# Antibody Fv replacements against a transposase

The target is a transposase: MCDITLQIRLKPGQAEAYLRWITCQYEQLMSACWYDDKYRYTPQGLRGPKILQDHPHIAGLNRTARELVKQLKAAEVPA

The starting Fv (each chain numbered sequentially; binder residues are marked HC or LC, target residues are unmarked): VH: EVQLVESGGDLVKPGGSLKLSCAASRFNSGTDSMSWVRQTPDKRLEWVATILGPGGSTYYPDSVKGRFTISRDNAKNTLYLQMSSLRSEDTAMYYCARFIFGESSYWGQGTSVTVSS VL: DVVMTQTPLSLPVSLGDQASISCRSSQSLVDEDGESDLHWYLQKPGQSPKVLMYKVSDRDSGVSDRFSGSGSGTDFTLKISRVEAEDLGVYFCSQYSFASLTFGAGTKLELK

All structures and binding effects here come from computer modelling, and none has been measured.

## 1. HC I100H / LC S100R

HC I100, in CDR-H3, rests against V69, while LC S100, in CDR-L3, only grazes Q44 and G45. Predicted binding is reduced.

The histidine keeps the V69 contact and the arginine hydrogen bonds to Q44. However, HC Y60 and LC D1 lose their hold on the target's P43–G45 loop, so the long arginine may disturb more than it adds.

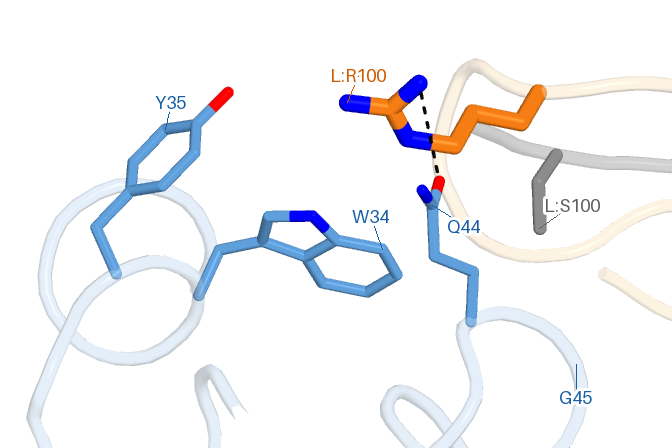
LC S100R near Q44 and G45, with the old side chain gray, the new one orange and target residues blue. Only one of the repeated predictions is pictured each time, with dashes for its possible hydrogen bonds; the discussion ignores those that don't recur across predictions.

## 2. HC S57R / LC D37E / LC S97I

HC S57 brushes S31, LC D37 forms a salt bridge with R66, and LC S97 hydrogen bonds to the backbone of Q44, G45 and G48. This mutant has reduced predicted binding.

The arginine reaches S31 and the glutamate preserves the salt bridge. The isoleucine meets G48, P49 and L52 but has no hydroxyl, and the lost backbone hydrogen bonds are the likeliest cost.

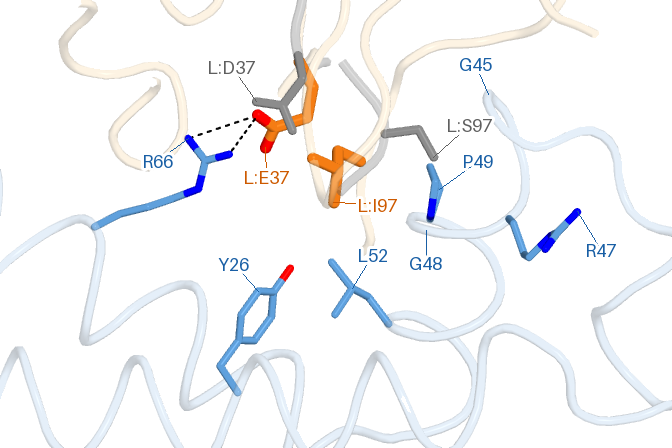
LC S97I and LC D37E with G45, G48, P49, L52 and R66.

## 3. HC E103Y / HC S105E / LC F98L

In CDR-H3, HC E103 skims R66 and HC S105 has no lasting contact. LC F98, in CDR-L3, sits against Y26, M30 and W34. Predicted binding is greatly reduced, and no reliable complex emerges.

That leaves no new contacts to inspect. Leucine may fill the aromatic and methionine patch less well than a ring, but the HC replacements could also contribute.

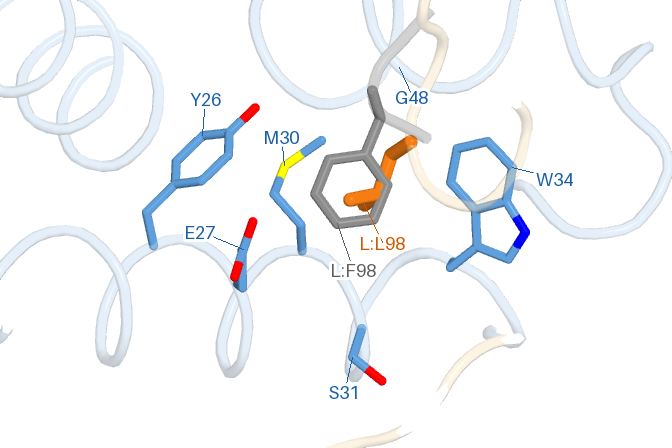
LC F98L beside Y26, M30 and W34.

## 4. HC G53A / HC G55T

Both glycines lie in CDR-H2, where HC G53 is at the edge of E27 and HC G55 makes no consistent contact. The pair improves predicted binding, and this mutant becomes the parent.

The threonine lies against C24 and E27 and hydrogen bonds to E27, although HC S33 loses its own bond to that residue. The alanine stays peripheral. A small polar side chain probably suits the carboxylate, and replacing glycines may also stiffen the loop.

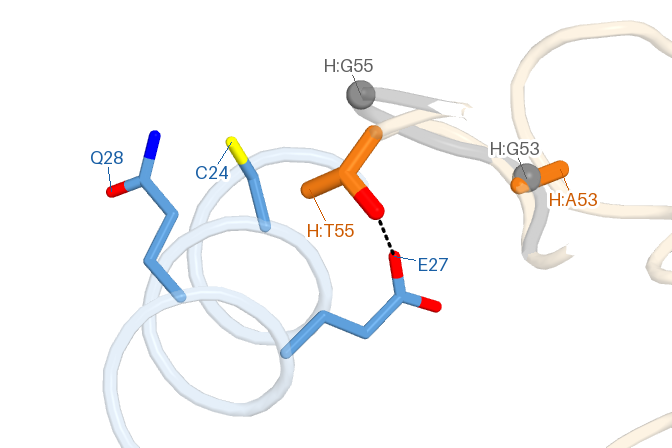
HC G55T and HC G53A with C24, E27 and Q28.

## 5. HC F101Y / LC S97W

HC F101, in CDR-H3, nestles among Y26, A65, R66 and V69. LC S97 touches G45 and bonds to the backbone of Q44 and G48. The result is a large reduction in predicted binding, with no dependable placement of the Fv.

Tryptophan may be too bulky for a position so close to the target's backbone. The added tyrosine hydroxyl cannot be judged separately.

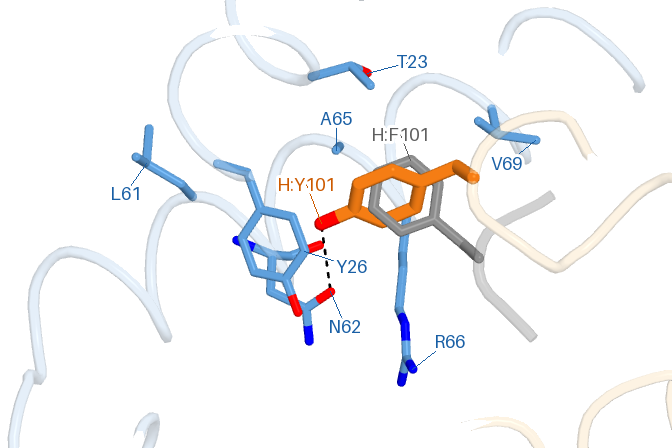
HC F101Y among Y26, A65, R66 and V69.

## 6. LC S97A / LC S100G

These CDR-L3 serines face the same target loop, LC S97 through backbone hydrogen bonds and LC S100 through a glancing contact. Predicted binding is reduced relative to the parent.

The alanine still touches G45 but loses the hydrogen bonds, and the glycine makes no stable contact. This suggests that LC S97 offers more than small size, though a more flexible loop could also be responsible.

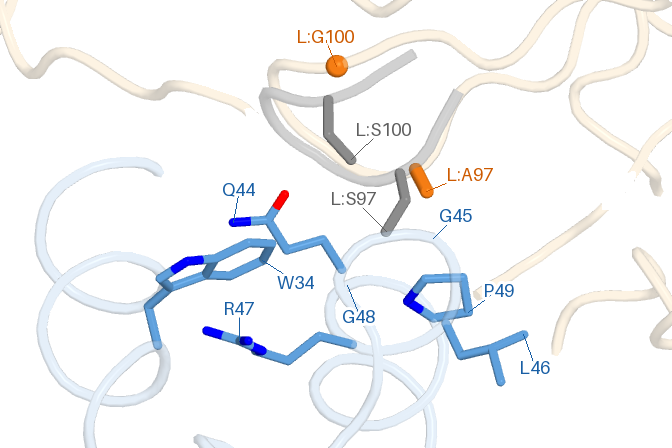
LC S97A and LC S100G near Q44, G45 and G48.

## 7. HC T55N / HC Y59W / HC E103D

HC T55 engages C24 and E27, HC Y59 hydrogen bonds to S31 and leans on W34, and HC E103 has no regular partner. Together the replacements sharply reduce predicted binding.

The asparagine disengages, and the tryptophan contacts W34 and Y35 without the S31 bond. HC Y60 also lets go of Q44. The aspartate gains a salt bridge with K73, which apparently cannot offset the lost hydrogen bonds.

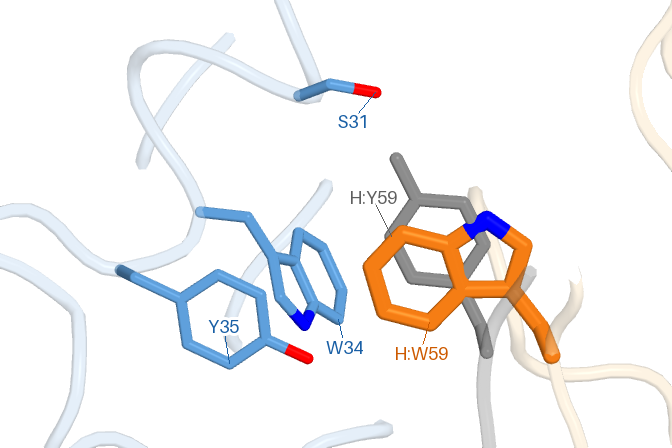
HC Y59W with S31, W34 and Y35.

## 8. HC L52M / HC F101R / LC L101Q

HC L52, in CDR-H2, lies against E27, HC F101 occupies its site beside Y26 and V69, and LC L101 has no steady partner. Here predicted binding is reduced.

The methionine keeps the E27 contact and the glutamine remains unengaged. The arginine retains Y26 and hydrogen bonds to N62 but gives up A65, R66 and V69. A positive charge probably fits poorly in a largely nonpolar site next to R66.

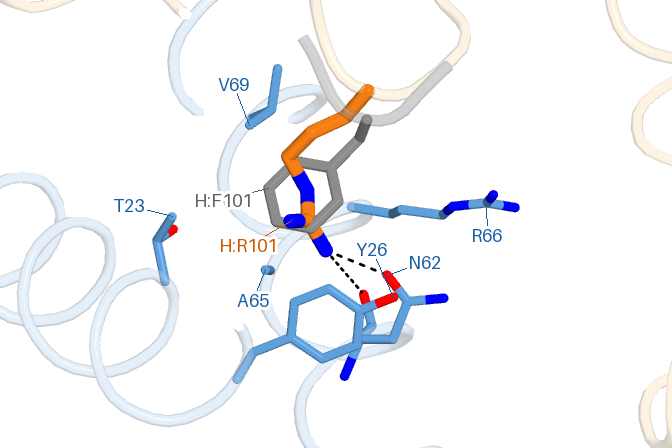
HC F101R with Y26, N62, A65, R66 and V69.

## 9. HC P54S / HC F101L

HC P54, in CDR-H2, touches T23 and C24, and HC F101 spans Y26, A65, R66 and V69. Predicted binding is essentially unchanged, so the parent stays.

The serine drops T23 but gains a backbone hydrogen bond to E27. The leucine similarly drops V69 and gains a backbone bond to R66. Gains and losses may cancel, and an aromatic ring seems dispensable at HC 101, at least in this pairing.

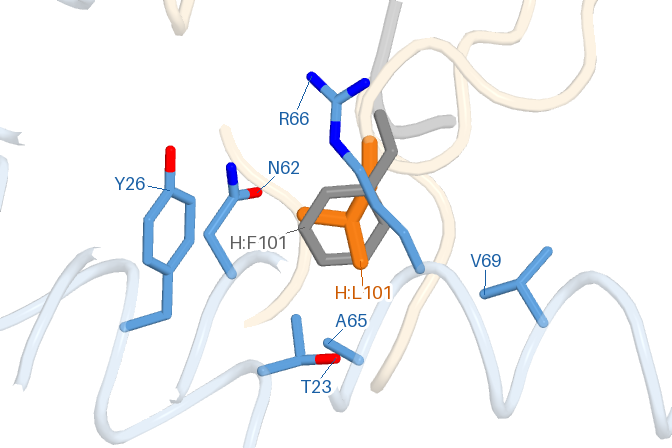
HC F101L beside Y26, A65, R66 and V69.

## 10. HC T31V / LC E32V

HC T31, in CDR-H1, has no persistent contact in this parent, and LC E32, in CDR-L1, touches A59. With both replaced, predicted binding is improved, and both valines carry forward into a new parent.

HC V31 settles against L19 and T23, while LC V32 contacts Q53 instead of A59. Exchanging a hydroxyl for a methyl plausibly suits the nonpolar surface at L19, but the credit cannot be divided between the replacements.

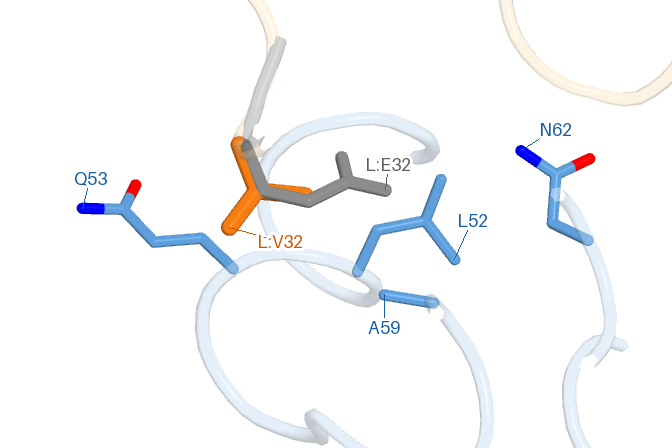
LC E32V near L52, Q53 and A59.

## 11. HC E103S / LC S97F / LC F98A

HC E103 is unengaged, LC S97 bonds to the backbone of Q44, G45 and G48, and LC F98 covers Y26, M30 and W34. Predicted binding is heavily reduced, and the model cannot settle on a complex.

Moving the ring one position earlier likely crowds the target loop while emptying the hydrophobic patch.

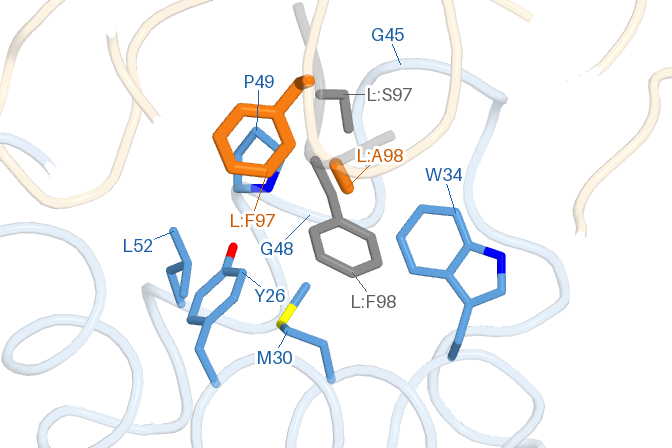
LC S97F and LC F98A with Y26, M30, W34, G45 and G48.

## 12. LC E35D / LC Y96F

LC E35, in CDR-L1, makes marginal contact with R63, as does LC Y96, in CDR-L3, with R66. These replacements leave predicted binding about the same, and neither is kept.

The shorter aspartate slips out of contact and the phenylalanine still grazes R66. Conservative changes at the rim probably have little to gain or lose.

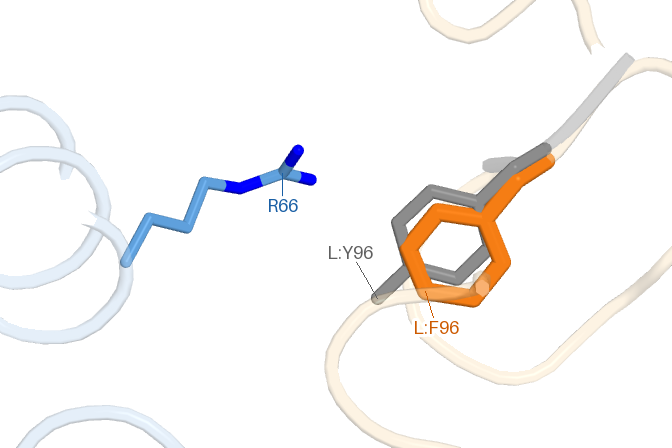
LC Y96F next to R66.

## 13. HC A53R / LC F98S

HC A53 lightly touches T23 and E27, and LC F98 lies on Y26, M30 and W34. The mutant shows much reduced predicted binding and yields no trustworthy pose.

Serine would leave the hydrophobic patch largely uncovered, consistent with the other LC F98 mutants. Arginine may also be too large for its place in CDR-H2.

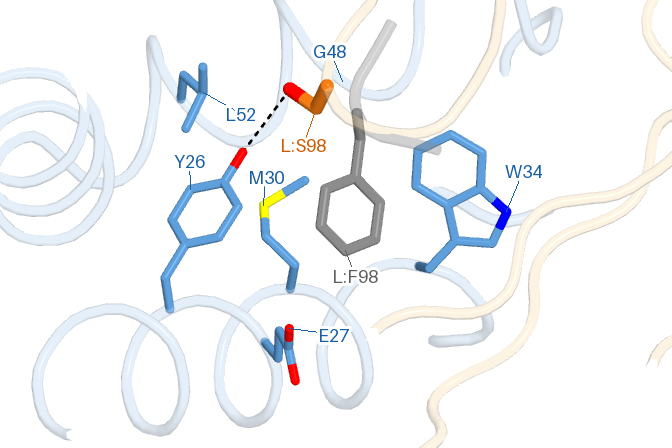
LC F98S facing Y26, M30 and W34.

## 14. HC L52Y / HC F101L

HC L52 contacts E27, and HC F101 contacts Y26, A65, R66 and V69. This combination reduces predicted binding.

The tyrosine stays on E27 and the leucine again loses V69. Nearby, HC P54 loses T23, and HC T55 loses C24 and its backbone bond to E27. Since HC F101L was tolerated in mutant 9, the tyrosine may be displacing CDR-H2, although that mutant had a different parent and its serine could have masked a cost.

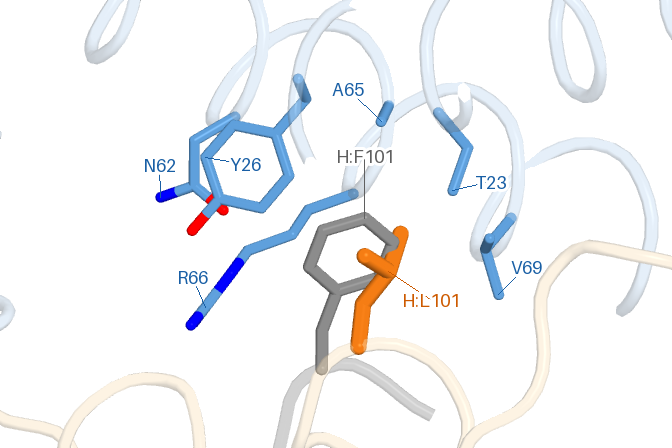
HC F101L with Y26, A65, R66 and V69.

## 15. HC G30D / LC F98T / LC S100Y

HC G30, in CDR-H1, just reaches R20, LC F98 sits on its hydrophobic patch, and LC S100 skirts Q44 and G45. Predicted binding is strongly reduced, with no credible docked structure.

Threonine is probably too small and polar to stand in for the ring, though the other replacements may add to the loss.

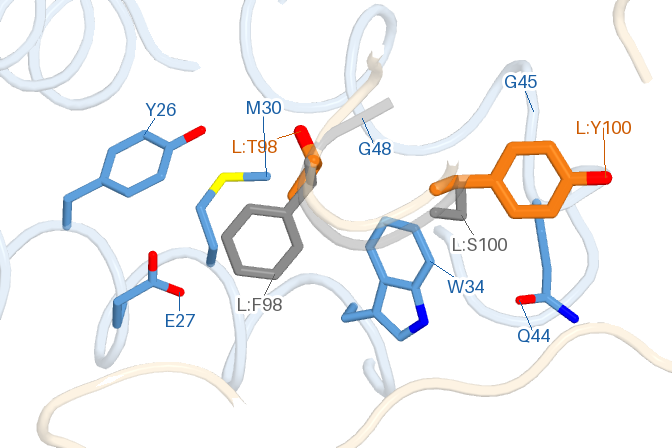
LC F98T and LC S100Y with Y26, M30, W34, Q44 and G45.

## 16. HC S29F / HC L52M / HC P54R

HC S29, in CDR-H1, has no sustained contact, HC L52 touches E27, and HC P54 rests on R20, T23 and C24. Predicted binding is improved, making this mutant the parent.

The phenylalanine reaches E16, L19, L72, K73 and E76, and the methionine keeps E27. The arginine retains the proline's contacts and adds a backbone hydrogen bond to E27, despite bringing its charge near R20. Burying the ring against the leucines is an attractive explanation, but no mutant isolates it.

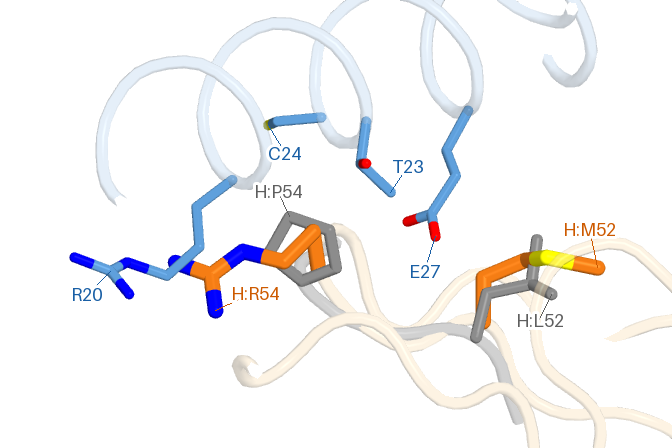
HC P54R and HC L52M with R20, T23, C24 and E27.

## What this target wants from a binder

The best design is mutant 16, which carries HC S29F/T31V/L52M/G53A/P54R/G55T and LC E32V. Its modelled interface is confident, and its predicted binding is greatly improved over the start.

Its sequence: VH: EVQLVESGGDLVKPGGSLKLSCAASRFNFGVDSMSWVRQTPDKRLEWVATIMARTGSTYYPDSVKGRFTISRDNAKNTLYLQMSSLRSEDTAMYYCARFIFGESSYWGQGTSVTVSS VL: DVVMTQTPLSLPVSLGDQASISCRSSQSLVDVDGESDLHWYLQKPGQSPKVLMYKVSDRDSGVSDRFSGSGSGTDFTLKISRVEAEDLGVYFCSQYSFASLTFGAGTKLELK

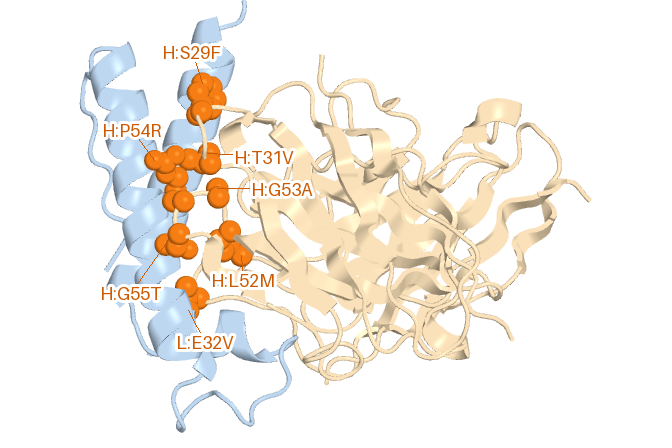
The final complex, with the target pale blue, the binder pale orange and side chains that differ from the start as orange spheres.

The predictions favor keeping phenylalanine at LC 98, against Y26, M30 and W34. Every mutant that replaced it lost a reliable pose, though each also carried other replacements. They also favor serine at LC 97, beside the Q44–G48 backbone. All replacements there accompanied reduced predicted binding, even though the serine is not among the final model's clear contacts.

HC 101 appears to need a hydrophobic side chain against Y26, A65 and R66, either phenylalanine or possibly leucine. In CDR-H2, the favored combination is leucine or methionine at HC 52, alanine at HC 53, arginine at HC 54, threonine at HC 55 bonding to E27, and tyrosine at HC 59 against W34. The CDR-H1 gains came with nonpolar side chains at HC 29 and HC 31, covering L19, T23 and L72, the latter position changing alongside valine at LC 32.

The predictions argue against shrinking LC F98, adding bulk at LC 97 or LC 100, placing a positive charge at HC 101, and giving up established hydrogen bonds for a new contact elsewhere.